Fitting a minibinder to a charged and aromatic surface

A surface that mixes oily side chains with charged ones poses a chemical problem: a binder must cover the former without stranding the latter away from water and partners. Our site, on an oxidoreductase from a Gammaproteobacteria bacterium, sets aromatic rings among arginines and carboxylates. Every structure and outcome here is a computational prediction, and none comes from an assay.

The target sequence is MLINNSGESLEERWQSIDDEQPTSEGNITISVTRWLREKENLLSHKGKIGLRIQGDTAIEALEDDLNHFELVVPEFPKYTDGRNFSLARILRKRFHFSGELRASGDILADQLFYLKRVGVDSFDLDEERIPFAKQSLNELSVRYQTSSDIDTTIFQRRG

The starting 68-residue minibinder is SEEEKELIKELEEILYQLWTELWKHKEKHGKPNKEAFDLYMDMYDALDDLDFEAFEENLKKIRAILAQ

Predicted complex (target, then binder):
Amino acid sequence: MLINNSGESLEERWQSIDDEQPTSEGNITISVTRWLREKENLLSHKGKIGLRIQGDTAIEALEDDLNHFELVVPEFPKYTDGRNFSLARILRKRFHFSGELRASGDILADQLFYLKRVGVDSFDLDEERIPFAKQSLNELSVRYQTSSDIDTTIFQRRG
Amino acid sequence: SEEEKELIKELEEILYQLWTELWKHKEKHGKPNKEAFDLYMDMYDALDDLDFEAFEENLKKIRAILAQ
């Protein structure tokens, strides 16, 4: 279930391509392994390209390639794994990635608060976690605005 | 420097492990500890600024919270 960092549903416009699958037309996401193996061929692709990354991705080696991607997707194998959180931050703060940053996989609704703070734009969540996602994202928004206006409570800011 | 790069990598490993501990502590207590998560985010800012003293100070504070 795809949502933006305001908790609104998004239409999926990207097709995930497995490493052995032929690429399709349109907007596709590919693994780091496939990008590194097939970059020259992928540069002729007639749609947008996104990159799926893992916590152990050596993202520094990809810094010069980032301008080819409209989307980067850190995939969380477990919600307790902090490496993808760190990668999301590195992409925004160190490498200044300006495309869409999407967190996917095993992510808790109350983690969205911190992922949004480091610059994540969208979330691909299990359906059971969606009911709390909007609440968690609103808590982050109210909290930042409250720090600039001490007369406003976090509940009044929501509403 | 190469020595700073190695130190930064070591501090990043601490941040990876601390993320695990923060969420396990939240599971144990039923809610996230706001102060601990704020300090955690401040540790990333300290690392960006190469402020290793602030990083260490915040790490000590977080570990004291998580010990409870």

The binder meets the target with its first two helices. Each design mutates the incumbent, the best binder so far, and mutations are kept only if the variant replaces it.

We begin with D38W/D48W. These second-helix aspartates form salt bridges with the target's Arg117 and Arg89, respectively. Of the two, incumbent and variant, the better predicted binder is the incumbent. Trp38 lies against Arg117, Trp48 reaches target Ile90 and Arg94, and the binder moves, separating its Glu12 from Arg94. Nonpolar contact seems a poor exchange for these charge pairs.

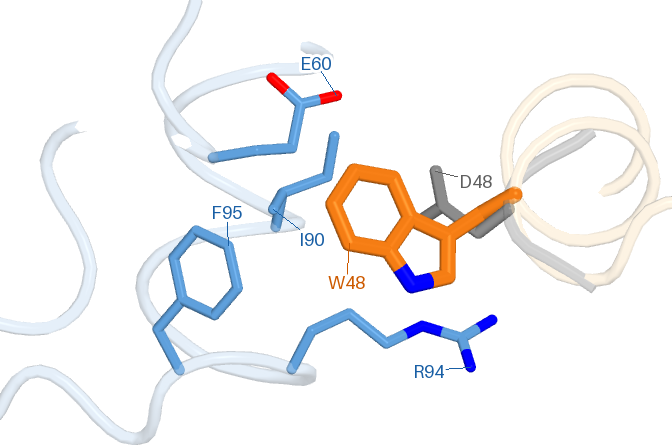
D48W near target Ile90 and Arg94, with the old binder laid onto the new pose; in close-ups the old side chain is gray, the new one orange and target residues blue. These views use one predicted model apiece and draw its polar contacts as dashes; the text counts only contacts that most of the models share.

In W19K/M41N, the first-helix Trp19 starts out hydrogen-bonded to the backbone of target Tyr79 and nestled against Phe85 and its neighbors, while Met41 covers target Phe85, Arg117 and Val118. The variant is predicted to be a far worse binder. It cannot be placed reliably on the target, probably because polar side chains strip away the interface's hydrophobic center.

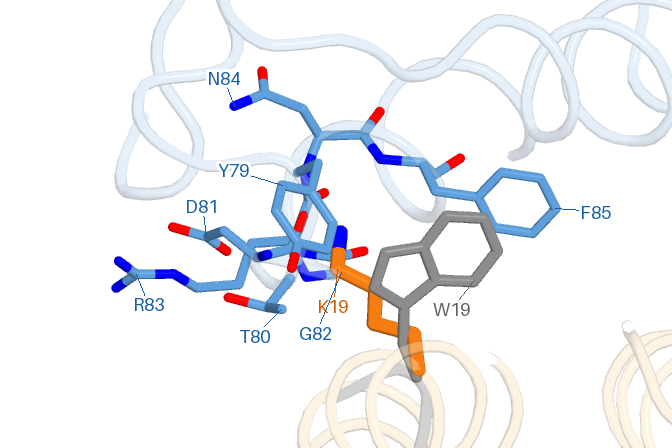
W19K near target Tyr79 and Phe85, with the variant laid onto the earlier pose.

Y16A/M41F alters the same methionine along with Tyr16, which rests on target Arg83 and Ser86. I'd call the pair neutral for predicted binding, so the incumbent stays. Ala16 sits by target Gly82 and Arg83, Phe41 meets Phe85, Tyr114 and Arg117, and binder Asp38 loses its salt bridge. The mutations may each matter little, or they may cancel.

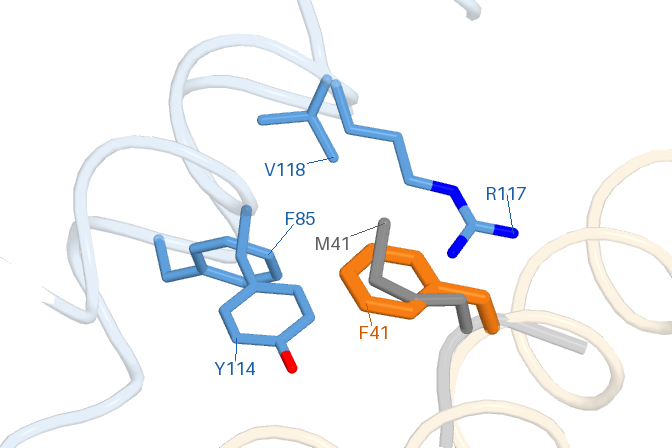
M41F among target Phe85, Tyr114, Arg117 and Val118.

W23L/Y44N replaces two aromatics: Trp23 touches target Tyr79, Asp110, Gln111 and Tyr114, and Tyr44 touches Phe85, Ser86 and Arg89. Per the model, binding moves downward. In a shifted complex, Leu23 reaches only target Tyr79 and Thr80, and Asn44 hydrogen-bonds to Arg89 but leaves Phe85. The smaller side chains likely cover too little surface.

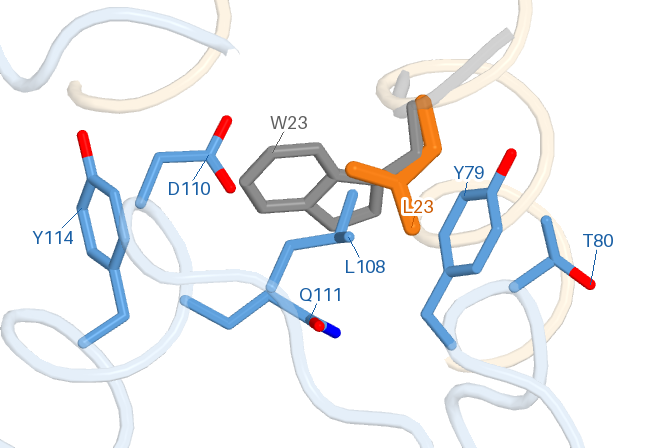
W23L near target Tyr79, Asp110, Gln111 and Tyr114.

Next comes K26Y/F37T. Lys26 pairs with target Asp110, and Phe37 leans on target Tyr114. Here the better predicted binder is the variant, which becomes the incumbent. Tyr26 finds target Phe155, and Thr37 keeps the Tyr114 contact. The new aromatic pairing may outweigh an exposed salt bridge, though either mutation could be responsible.

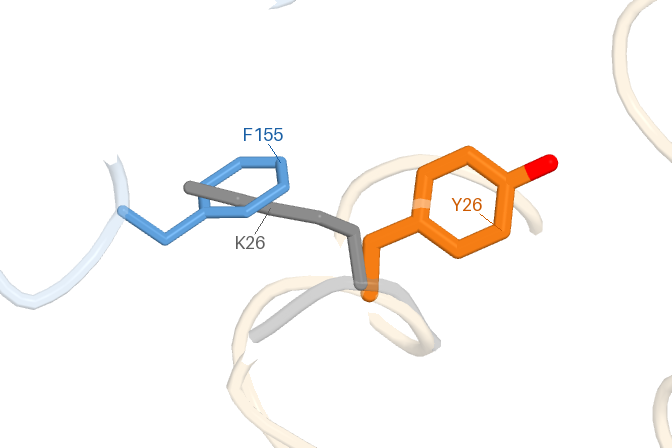
K26Y beside target Phe155, with the old binder laid onto the new pose.

D42R reverses the charge of a second-helix residue that only grazes target Arg117. The variant is a worse predicted binder than the incumbent. Arg42 finds no lasting partner, the binder shifts, and its Asp38 parts from Arg117. Losing negative charge near that arginine may be the cost.

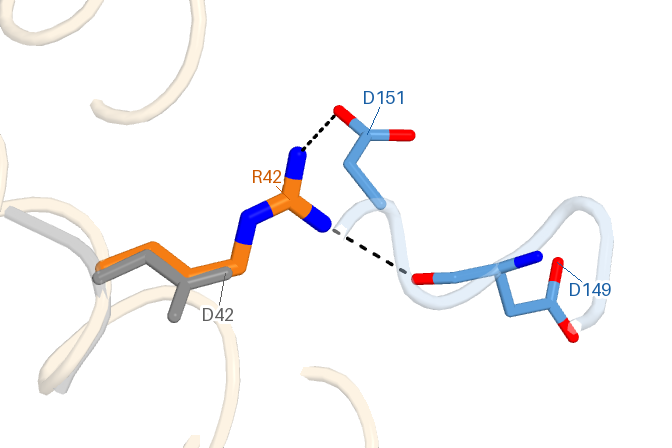
D42R with target Asp149 and Asp151, the old binder laid onto the new pose.

K9I/Y16G acts on the first helix, where Lys9 has no stable target contact and Tyr16 still rests on target Arg83 and Ser86. I'd call this a predicted winner, and both mutations are kept. The new residues only brush the target, but binder Glu12 now lies against Ile90 and Arg94, and Trp19 trades its hold on the target's Tyr79 loop for Tyr114. Glycine usually destabilizes a helix, yet removing the ring may let this one settle differently; Ile9 could also contribute.

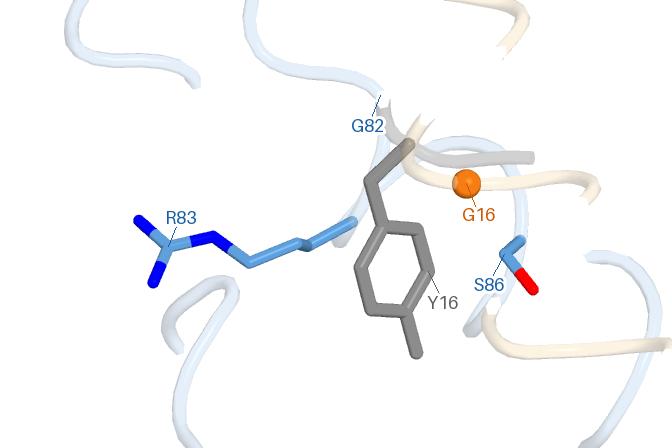
Y16G facing target Gly82, Arg83 and Ser86.

Now M41F comes alone, with Met41 touching target Phe85, Tyr114 and Arg117. Computed binding moves sharply downward. Phe41 keeps those neighbors and adds Val118, while binder Trp23 exchanges target Leu108 for Tyr114. The contacts do not explain the drop, a reminder that touching more need not mean fitting better.

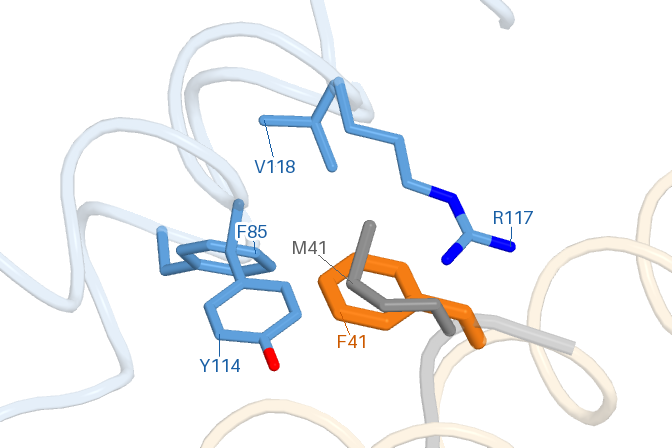
M41F with target Phe85, Tyr114, Arg117 and Val118.

K34H changes a second-helix lysine that lies against target Val142. Between incumbent and variant, the prediction favors neither, and Lys34 stays. His34 hydrogen-bonds to target Tyr114 and touches Leu140, and binder Asp38 regains Arg117. Such exposed polar contacts may only repay the cost of displacing water.

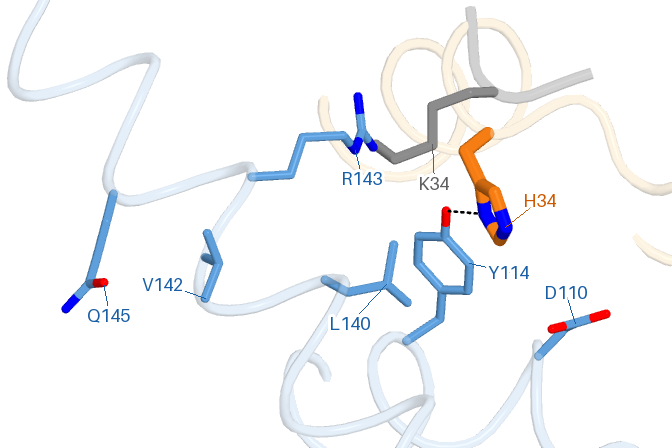
K34H near target Tyr114, Leu140 and Val142.

D42Q neutralizes Asp42, which now has no persistent target partner. The variant is expected to bind worse. Gln42 has no partner either, but the binder slides, and its Met41 and Tyr44 both leave target Phe85. Since arginine also lost here, the negative charge may help orient the helix from a distance.

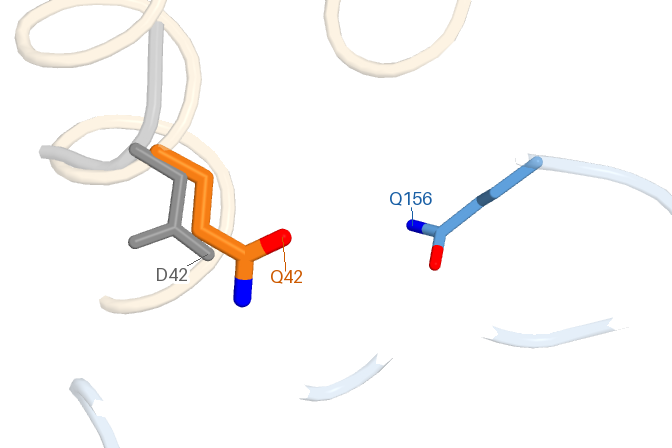
D42Q with target Gln156, the old binder laid onto the new pose.

Y26H/E27Y changes neighbors in the first helix. Tyr26 by now makes no consistent target contact, whereas Glu27 hydrogen-bonds to target Tyr79 and touches Phe155. I'd call it a heavy loser for predicted binding. His26 stays unengaged, Tyr27 merely skims Tyr79, and as the binder moves, its Thr20 loses a hydrogen bond to the backbone of target Gly82. Lost polar anchoring is a plausible cause.

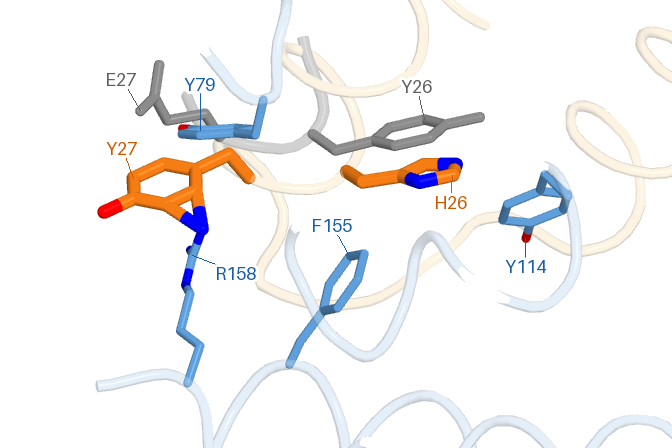
Y26H/E27Y near target Tyr79, Tyr114, Phe155 and Arg158.

E12D/Y26K takes the same tyrosine and shortens Glu12, which forms salt bridges with target Arg89 and Arg94 and lies along Ile90. Modelled binding moves downward. Asp12 keeps those partners and Lys26 recovers target Asp110, but the binder shifts, pulling Trp23 off target Leu108 and Met41 off Phe85. The salt bridges may come at the expense of hydrophobic fit.

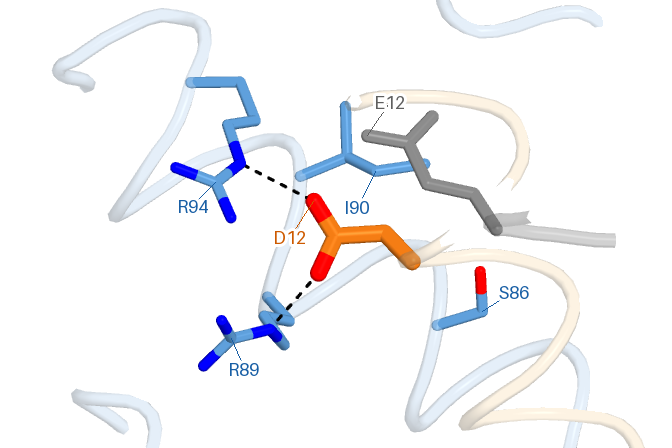
E12D among target Ser86, Arg89, Ile90 and Arg94.

In G16K/Y44F, Gly16 starts out barely reaching target Gly82, Arg83 and Ser86, and Tyr44 lies on Phe85 and Arg89. The better predicted binder of the two is the incumbent. Phe44 keeps both contacts, while Lys16 presses on Arg83 and Ser86, and the displaced binder's Trp19 leaves target Tyr114. Bulk and positive charge beside Arg83 are suspects, although the missing hydroxyl may matter too.

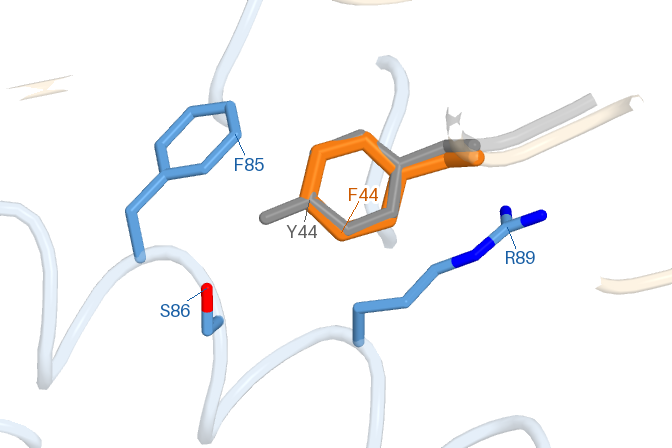
Y44F beside target Phe85, Ser86 and Arg89.

E27F/L47Y replaces Glu27, the hydrogen-bond partner of target Tyr79, and Leu47, which skims target Arg89. The variant is a far worse binder in the prediction. Phe27 touches Tyr79 and Phe155 but cannot hydrogen-bond, Tyr47 hardly reaches Arg94, and binder Thr20 again loses target Gly82 as the complex rearranges. Both designs with a ring at 27 fare badly, suggesting that one fits poorly there.

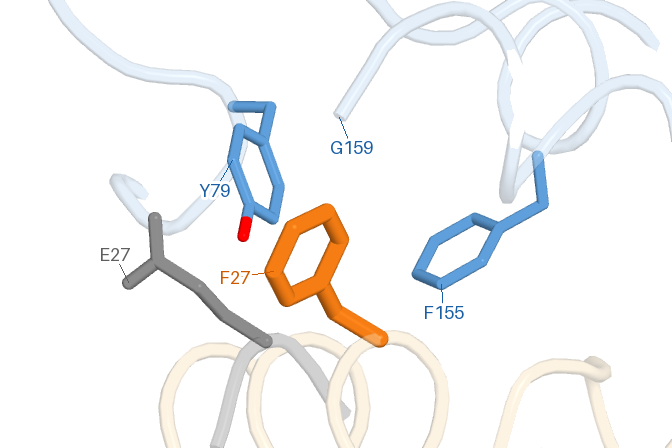
E27F near target Tyr79 and Phe155.

Y26T/K34W exchanges the unengaged Tyr26 and Lys34, the neighbor of target Val142. I'd call this a big predicted loser. Thr26 stays out of contact, while Trp34 spreads over target Asp110, Tyr114, Leu140 and Arg143, and the binder shifts. Histidine was tolerated at 34, so the indole may be too large. However, every design that replaces Tyr26 has also lost, so the blame is uncertain.

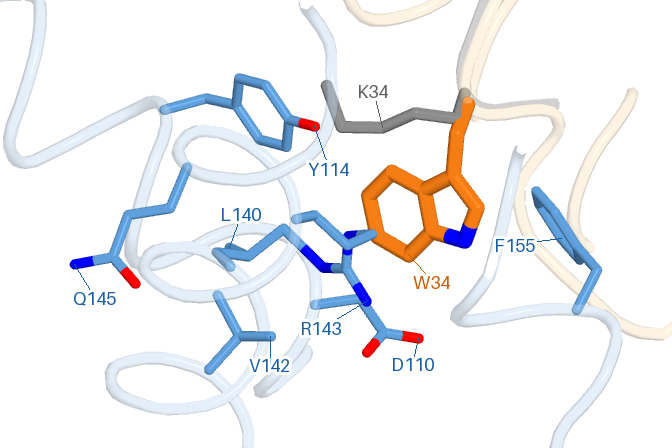
Y26T/K34W at position 34, among target Asp110, Tyr114, Leu140 and Arg143.

E13K reverses the charge of first-helix Glu13, which has no regular target contact. Per the model, binding moves upward, and the variant becomes the incumbent. Lys13 forms a salt bridge with target Glu60. The binder repositions, so that its Lys5 pairs with target Glu63, Ile8 meets Arg94 and Ile9 meets Phe95. Matching the acidic patch apparently draws the start of the helix onto the target.

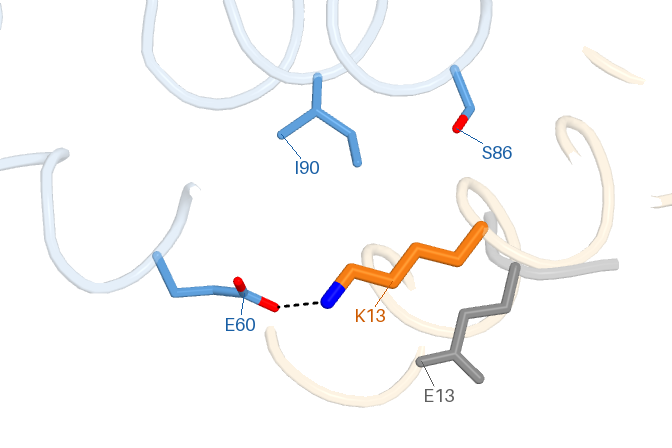
E13K near target Glu60, Ser86 and Ile90.

M41F/E56N changes Met41, which now touches target Tyr114 and Arg117 but not Phe85, and Glu56, a third-helix residue outside the interface. Of the two designs, the variant is predicted to bind better, and it takes over. Phe41 spans target Phe85, Tyr114, Arg117 and Val118, while Asn56 makes no contact. These same neighbors accompanied a large loss earlier, so the repositioned binder may suit the ring better, or Asn56 may help indirectly.

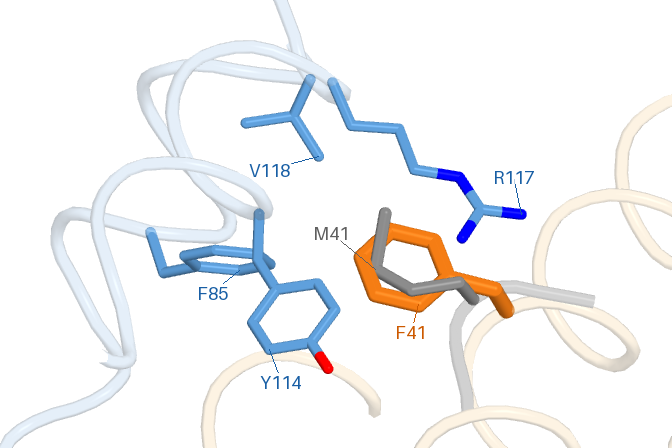
M41F against target Phe85, Tyr114, Arg117 and Val118.

L15I/E27S alters Leu15, which does not engage the target, and Glu27, which touches and hydrogen-bonds to target Tyr79. The variant is a worse predicted binder. Ile15 remains out of contact and Ser27 keeps both interactions, so the contacts offer no explanation. The lost charge, or the weaker helix propensity of both new residues, could be responsible.

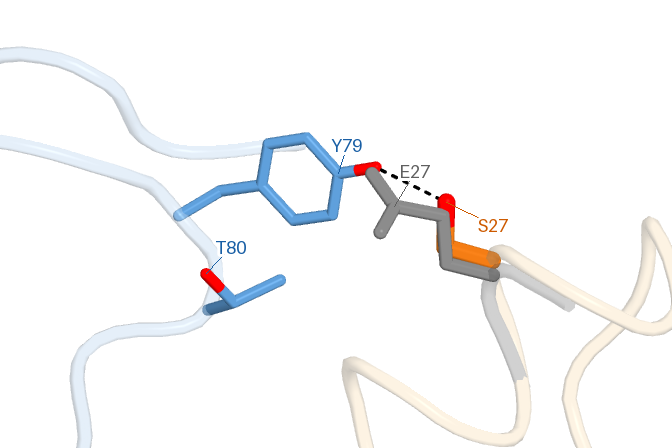
E27S beside target Tyr79 and Thr80.

The best design overall carries K9I/E13K/Y16G/K26Y/F37T/M41F/E56N. It is predicted to bind far better than the start, with a confidently modelled interface.

Its sequence is SEEEKELIIELEKILGQLWTELWKHYEKHGKPNKEATDLYFDMYDALDDLDFEAFNENLKKIRAILAQ

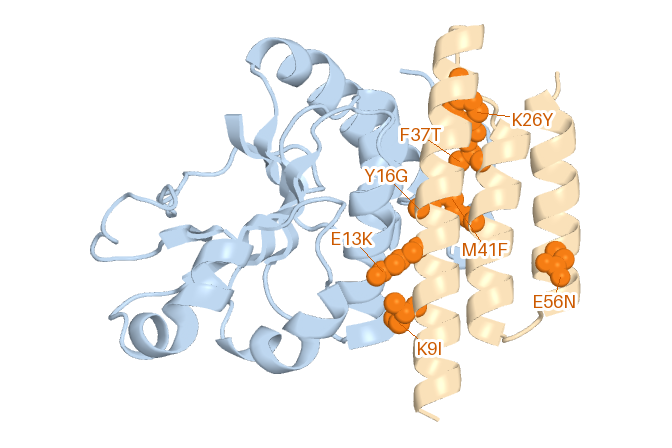
The final complex, with the target pale blue, the binder pale orange and side chains that differ from the start as orange spheres.

What does this target want? The predictions favor a hydrophobic center, with binder Trp19, Trp23, Tyr40 and Phe41 covering the region around target Phe85 and Tyr114, though phenylalanine at 41 depends on its context. Around that center they favor matched charges: Glu12 and Asp48 for target Arg89 and Arg94, and Lys5 and Lys13 for target Glu63 and Glu60. Binder Ile9 supplies a nonpolar partner for target Ile90 and Phe95, and Tyr44 lies along Arg89. Binder Thr20 and Glu27 hydrogen-bond to the target's Tyr79 loop.

The predictions also lean toward a small residue at binder position 16, and toward keeping Tyr26 and Asp42 despite their lack of firm contacts. They disfavor polar or smaller replacements in the hydrophobic center, rings at 27, and tryptophan at 34 or in place of the arginine-facing aspartates. Most of these lessons come from paired mutations, so they are firmer for the pairs than for any single residue.